Target, a toxin from Pseudomonadota (possibly one domain of it): MARIRLARTAETDLDDIWRYSVSTWGLEQAERYTALIEKAFHRLLDNPYIGRARPDVHKGYRALPVAKHVIFYTVSTDTIDVLGIPHERMDARRHLAGEGPPTEAEGTAAG

Starting nanobody, numbered sequentially along the chain: QVQLVESGGGVVQAGGSLRLSCAASGSTFRILRAAWYRQAPGNVRRLVAAIDPGDGSINYEDSVRGRFTISRDNAENTVSLQMNSLKPEDTAIYYCNVFVWDREEGIISRSWGQGTQVTVSS

Predicted complex (target, then binder):
Amino acid sequence: MARIRLARTAETDLDDIWRYSVSTWGLEQAERYTALIEKAFHRLLDNPYIGRARPDVHKGYRALPVAKHVIFYTVSTDTIDVLGIPHERMDARRHLAGEGPPTEAEGTAAG
Amino acid sequence: QVQLVESGGGVVQAGGSLRLSCAASGSTFRILRAAWYRQAPGNVRRLVAAIDPGDGSINYEDSVRGRFTISRDNAENTVSLQMNSLKPEDTAIYYCNVFVWDREEGIISRSWGQGTQVTVSS
Repeated sequence: MARIRLARTAETDLDDIWRYSVSTWGLEQAERYTALIEKAFHRLLDNPYIGRARPDVHKGYRALPVAKHVIFYTVSTDTIDVLGIPHERMDARRHLAGEGPPTEAEGTAAG
Repeated sequence: QVQLVESGGGVVQAGGSLRLSCAASGSTFRILRAAWYRQAPGNVRRLVAAIDPGDGSINYEDSVRGRFTISRDNAENTVSLQMNSLKPEDTAIYYCNVFVWDREEGIISRSWGQGTQVTVSS
């Protein structure tokens, strides 16, 4: 795979994970925790199909658990689209509602 | 696609030092993982040093441990390789390899530098 593309929800999730981790565990552990997610992106680029198919959430979705979170993504020819990174206890269908392939992610949503 | 600018290569006598640098151009890029590889004539490209994402774990090829130091400057989006006590067997083309996050585009990708020649003479 040549690249990962982050949907808006996924970008927000990464920022939220960082802020929550700092407030809960402090800077050192927050860096360690978010590093697990960055390593998982590396693994996805090497083997996009390591996550389990999750058509129950949405057709074409795959899920890769990382510690307390789950990376939800789709695979195309040379791109992995990461749609969100919800906590494992969240309702993934609701959390990812409105996300589609990033080609439709050029929405009007601000920040 | 990100562009990497490598610098610092050249010709040096054995026992000398060089500092290689690799920078991701543009303020929207962030280096997540950094590594240096080298390729001597007639050989395959081999890992020299790497900084793993997140915790910053560093791995060195045995032949360079204690002589080479890899570092990353997130403020400058730069990865460097300080090479001390250079030997003729260090002669090679050196390549930086990075995972780069383009925060503006929301894209993470793997990029290679074009290579910089290091020649160590007796």

All structures and binding outcomes here are computational predictions, and none has been measured.

## Variant 1: P53V

With P53V in CDR2, predicted affinity was far higher. The starting nanobody had no reliable docking position, whereas this variant settled into one. Val53 made no lasting contact with the toxin, so the benefit was probably indirect, perhaps from freeing the loop of proline's backbone constraint. This became the parent sequence.

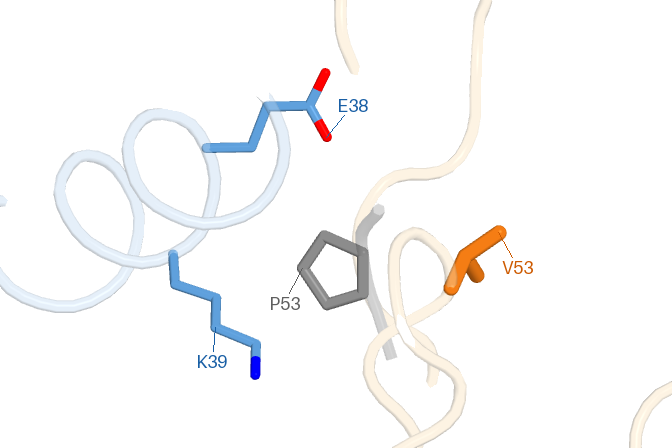
P53V near the toxin's Glu38 and Lys39, with the old side chain gray, the new one orange and target residues blue. These views use one predicted model apiece and draw its polar contacts as dashes; the text counts only contacts that most of the models share.

## Variant 2: G54R+R110E

G54R+R110E, in CDR2 and CDR3, came out far behind in the prediction. Gly54 had grazed the toxin's Ala35, while Arg110 had rested against its Leu45 and formed a salt bridge with Asp46. The variant could not be placed reliably. Glu110 might repel Asp46, although the two mutations were not separated.

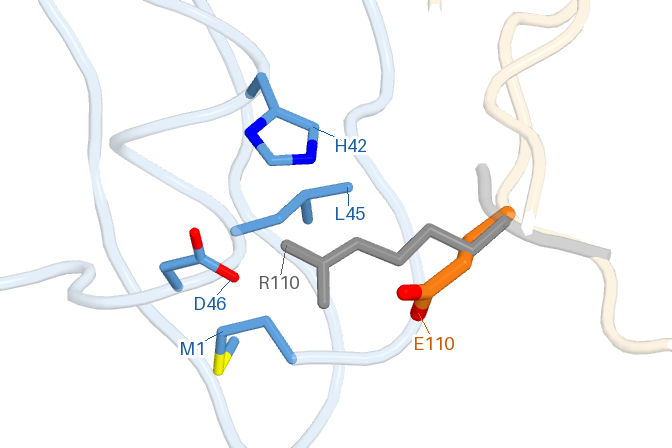
R110E laid onto the parent's pose, with the toxin's Met1, His42, Leu45 and Asp46.

## Variant 3: W101L

The CDR3 mutation W101L was predicted to be severely damaging. Trp101 had lain against the toxin's Leu6 and Leu14, and with leucine the binding mode became uncertain. Hydrophobicity alone seemed insufficient: the broad indole ring probably covered surface that leucine could not.

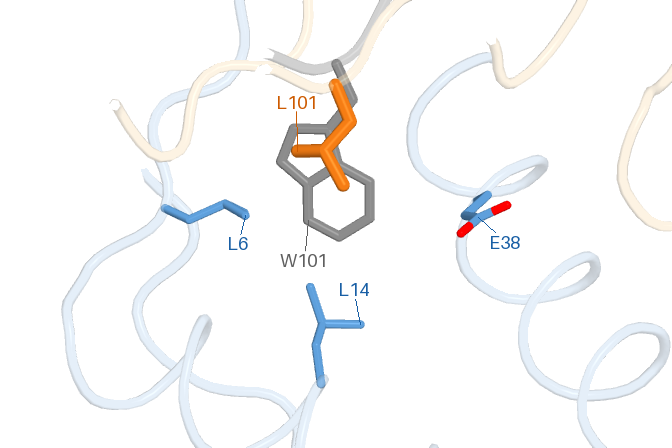
W101L with the toxin's Leu6, Leu14 and Glu38.

## Variant 4: R30A+L32K

R30A+L32K, both in CDR1, was expected to be a much weaker binder. Both original residues had met the toxin's Glu38, Arg30 through a salt bridge and Leu32 through packing. Lysine offered a replacement positive charge, yet no dependable complex emerged. Either mutation could have been responsible.

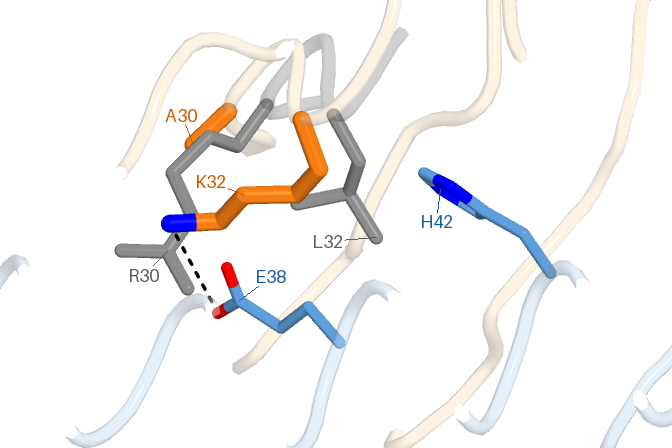
R30A and L32K with the toxin's Glu38 and His42.

## Variant 5: S57T+I108V

S57T+I108V was far inferior by the score. In CDR2, Ser57 had hydrogen-bonded to the toxin's Lys39. In CDR3, Ile108 had paired its backbone with the toxin's strand at Ile4 and set its side chain against Leu6 and Phe41. Adding a methyl group at one site and removing one at the other left docking unresolved, suggesting a close fit at one or both.

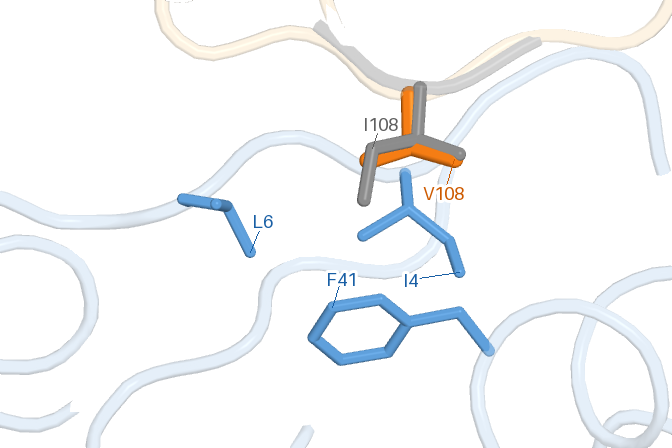
I108V with the toxin's Ile4, Leu6 and Phe41.

## Variant 6: R103W

For R103W in CDR3, predicted affinity was lower. Arg103 had formed a salt bridge with the toxin's Asp15, whereas tryptophan only brushed Glu11. A bulky, uncharged ring was probably a poor match for this acidic stretch of helix.

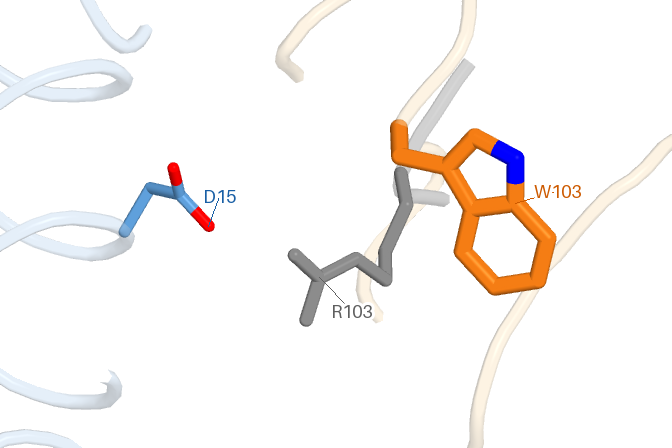
R103W with the toxin's Asp15.

## Variant 7: I107P+I108L

I107P+I108L in CDR3 fell far behind in the prediction, with no well-defined complex. Ile107 had leaned on the toxin's Arg3 and Arg5, next to Ile108's contacts with Ile4, Leu6 and Phe41. Beta-branched isoleucine suits an extended strand, so proline may have distorted the pairing, or leucine may have fitted badly.

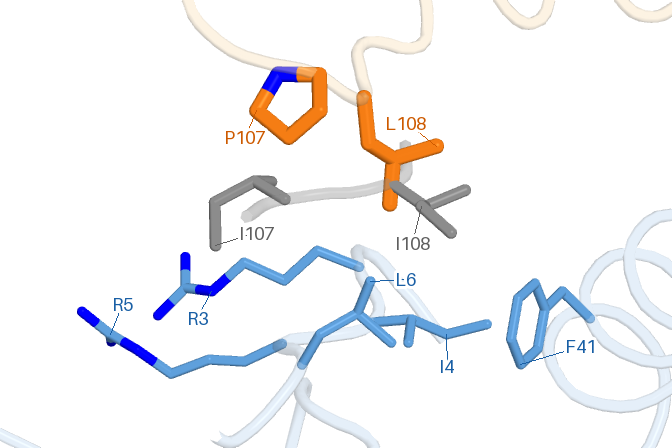
I107P and I108L laid onto the parent's pose, with the toxin's Arg3, Ile4, Arg5, Leu6 and Phe41.

## Variant 8: R33E

R33E in CDR1 was inferior by the score. Like arginine, glutamate touched and hydrogen-bonded to the toxin's His42. The losses lay elsewhere: the binder's Asp52 no longer packed against the toxin's Lys39, Ser57 lost its hydrogen bond to that lysine, and Arg110 left the toxin's Leu45. The charge reversal may have unsettled the surrounding loops.

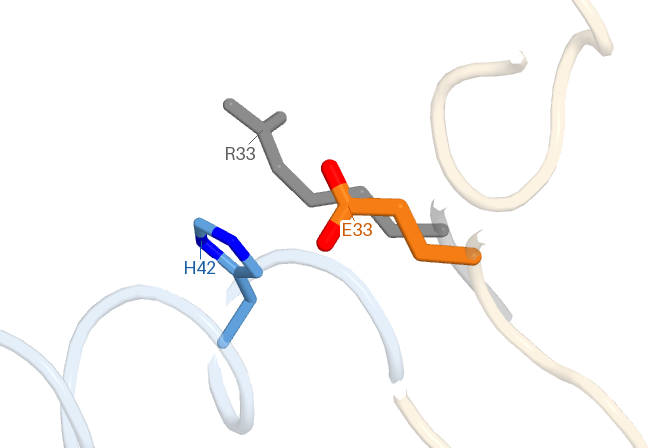
R33E with the toxin's His42.

## Variant 9: G106P

G106P in CDR3 gave a much lower predicted affinity. Proline kept glycine's backbone hydrogen bond with the toxin's Leu6 and added contact with Glu11, while the binder's Arg103 lost its salt bridge to Asp15. These changes did not clearly explain so large a drop; the loop may have needed glycine's conformational freedom.

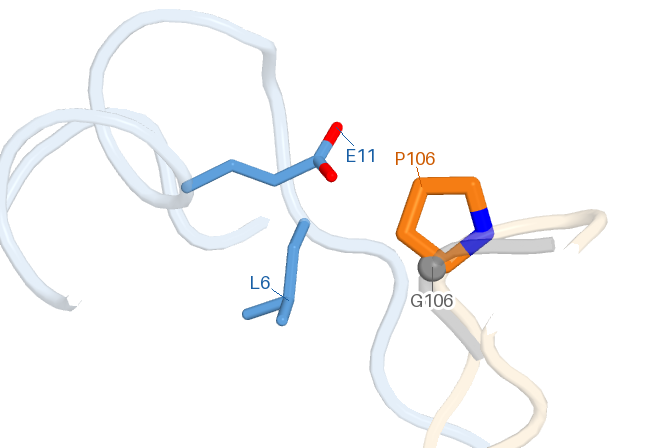
G106P with the toxin's Leu6 and Glu11.

## Variant 10: R30S

R30S in CDR1 was predicted to be tolerated, scoring about level with the parent sequence, which was retained. Serine gave up Arg30's salt bridge with the toxin's Glu38, and the bridge from the binder's Arg103 to Asp15 also disappeared. Neither seemed essential, which pointed toward L32K in variant 4 and suggested that R103W had cost more than a salt bridge.

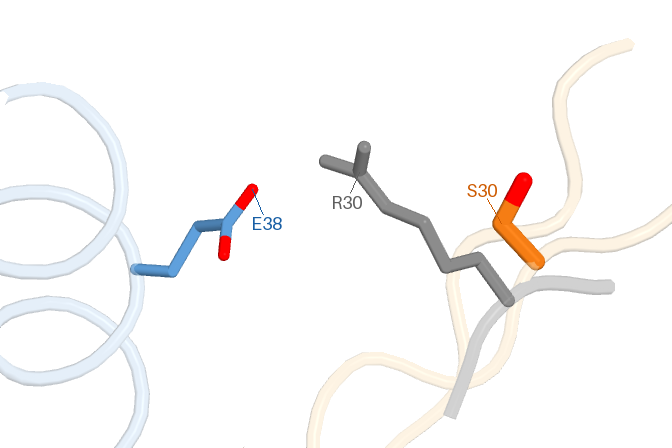
R30S with the toxin's Glu38.

## Variant 11: R30Y+G106M

R30Y+G106M was predicted to be highly damaging. Without a reliable binding mode, neither Arg30's bridge to the toxin's Glu38 nor Gly106's backbone bond to Leu6 had an identifiable counterpart. Since position 30 had accepted serine and position 106 had rejected proline, methionine was the likelier cause, though tyrosine's bulk could also have mattered.

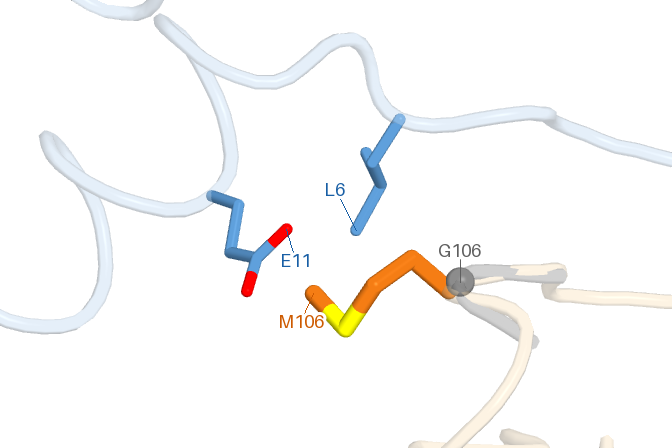
G106M with the toxin's Leu6 and Glu11.

## Variant 12: G54R+S57D

G54R+S57D, both in CDR2, came out ahead in the prediction. Where glycine had only skimmed the toxin's Ala35, Arg54 lay along the helix over Glu31, Thr34, Ala35 and Glu38, forming salt bridges with both glutamates. Asp57 replaced serine's hydrogen bond to the toxin's Lys39 with a salt bridge, and the binder's Asp52 gained one to the same lysine. The bridges from its Arg30 and Arg103 were lost.

Matching charges along the helix plausibly explained the gain, though neither mutation could claim it alone. The result also cast suspicion on R110E in variant 2. Both mutations entered the parent sequence.

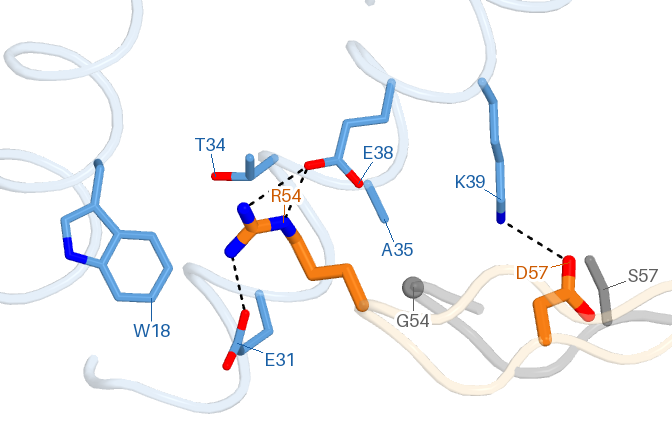
G54R and S57D with the toxin's Trp18, Glu31, Thr34, Ala35, Glu38 and Lys39.

## Variant 13: R54S

R54S in CDR2 was expected to bind much more weakly than the new parent sequence. Of arginine's partners on the toxin, serine reached only Ala35. In CDR3, Phe99 also lost contact with the toxin's Phe41, and Ile108 with its Leu6. Arginine's length and charge apparently helped seat the wider interface.

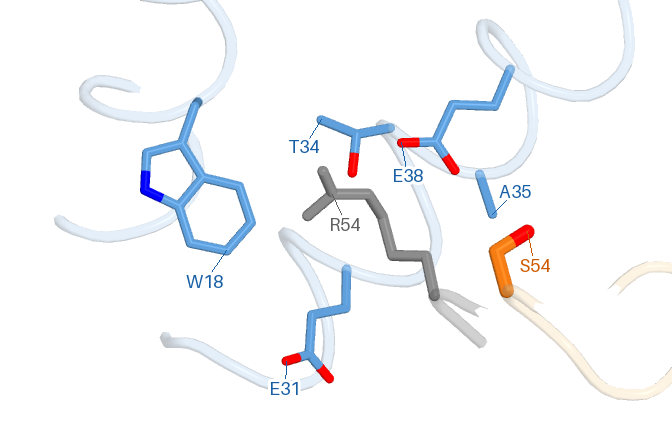
R54S with the toxin's Trp18, Glu31, Thr34, Ala35 and Glu38.

## Variant 14: I108T

With I108T in CDR3, predicted affinity dropped sharply, and docking became uncertain. Threonine kept the beta branch but was shorter and polar, probably ill suited to the toxin's Leu6 and Phe41 beside the backbone bond to Ile4. Together with the valine and leucine variants, which carried other mutations too, this suggested a preference for isoleucine's exact shape.

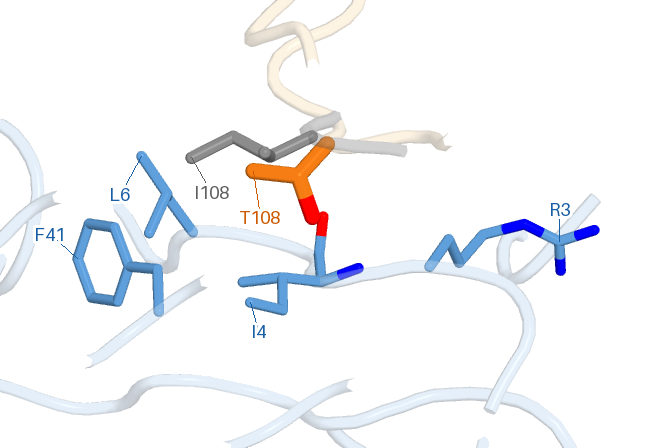
I108T laid onto the parent's pose, with the toxin's Arg3, Ile4, Leu6 and Phe41.

## Variant 15: W101V

W101V in CDR3 proved far inferior by the score. As with leucine, no trustworthy complex remained once tryptophan's contacts with the toxin's Leu6 and Leu14 were given up. Both results fitted a need for a large, flat side chain.

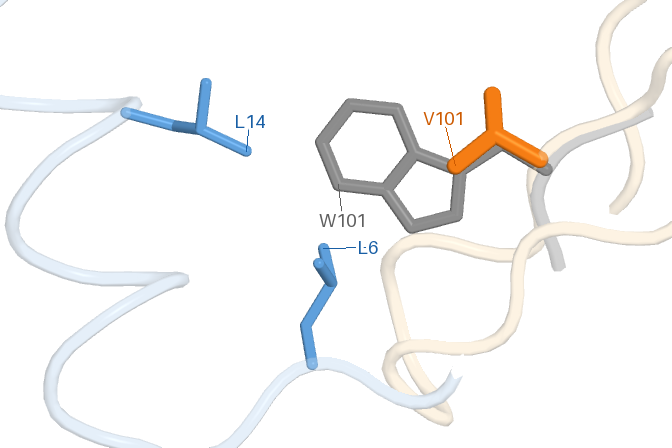
W101V with the toxin's Leu6 and Leu14.

## Variant 16: D52W

D52W in CDR2 was predicted to be advantageous. Asp52 had touched and formed a salt bridge with the toxin's Lys39; tryptophan instead spread across Glu38, Lys39 and His42. The binder's Arg33 picked up a hydrogen bond to His42, while Arg54 lost its bridge to Glu31. Broader packing probably outweighed the lost charge pairs, especially as the binder's Asp55 and Asp57 paired with Lys39. Trp52 was carried into the parent sequence.

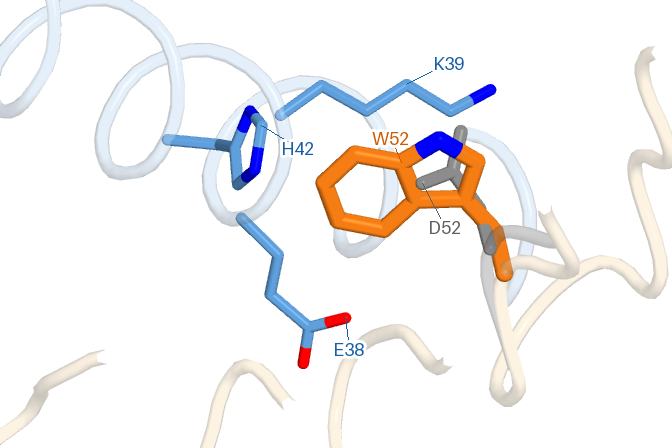
D52W with the toxin's Glu38, Lys39 and His42.

## Variant 17: L32A+F99I

L32A+F99I, in CDR1 and CDR3, was expected to be a far weaker binder. Leu32 had rested on the toxin's Glu38, and Phe99 on its Phe41, His42 and Leu45. Neither smaller replacement held a steady contact. The nanobody shifted, losing Arg33's hydrogen bond to His42 and Ser109's contact with the toxin's Arg3. Lost packing was the likely cause, though each mutation's share was unknown.

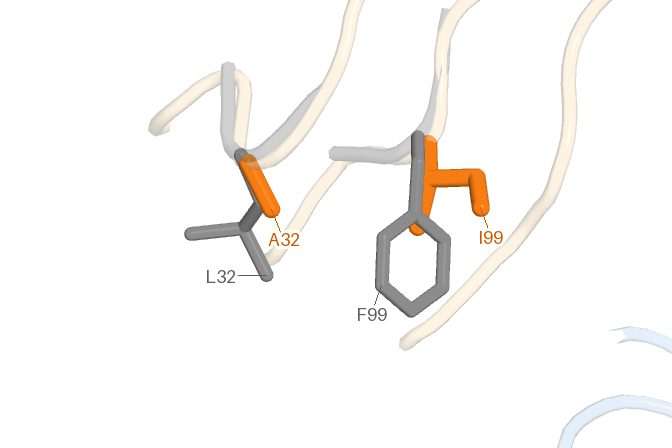
L32A and F99I, with the parent binder laid onto the new pose and no toxin residue close enough to draw.

## Final design and target preferences

The best design was variant 16, carrying D52W+P53V+G54R+S57D. It had a confidently modelled interface and a predicted affinity far above that of the start.

Final sequence: QVQLVESGGGVVQAGGSLRLSCAASGSTFRILRAAWYRQAPGNVRRLVAAIWVRDGDINYEDSVRGRFTISRDNAENTVSLQMNSLKPEDTAIYYCNVFVWDREEGIISRSWGQGTQVTVSS

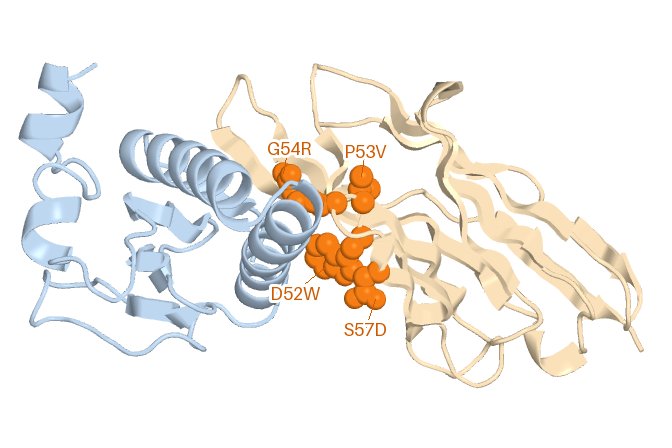
The final complex, with the toxin pale blue, the nanobody pale orange and side chains that differ from the start as orange spheres.

The predictions favored a CDR3 that paired with the toxin's N-terminal strand and covered the adjoining hydrophobic surface. The binder's Gly106 and Ile108 supplied backbone bonds to Leu6 and Ile4, with Ile107 and Ser109 resting along the same strand. Side-chain shape mattered: tryptophan was preferred at 101 against the toxin's Leu6 and Leu14, and isoleucine at 108 against Leu6 and Phe41. Phe99, over the toxin's Phe41, His42 and Leu45, also appeared worth keeping, though it was never changed alone.

Along the toxin's helix from Glu31 to Asp46, the predictions favored matched charges and broad packing. That meant arginine at binder position 54 facing Glu38, aspartates at 55 and 57 facing Lys39, and tryptophan at 52 across Glu38, Lys39 and His42, with valine rather than proline at 53. The binder's Arg33 met His42, and, on evidence from paired mutations, Leu32 against Glu38 and Arg110 against Asp46 seemed best retained.

The predictions disfavored smaller side chains at binder positions 54, 101 and 108, replacing Gly106, tryptophan at 103, and negative charge at 33 or probably 110. Salt bridges varied in value: those from Arg30 and Arg103 were dispensable, and the one from Asp52 was worth trading for an aromatic ring.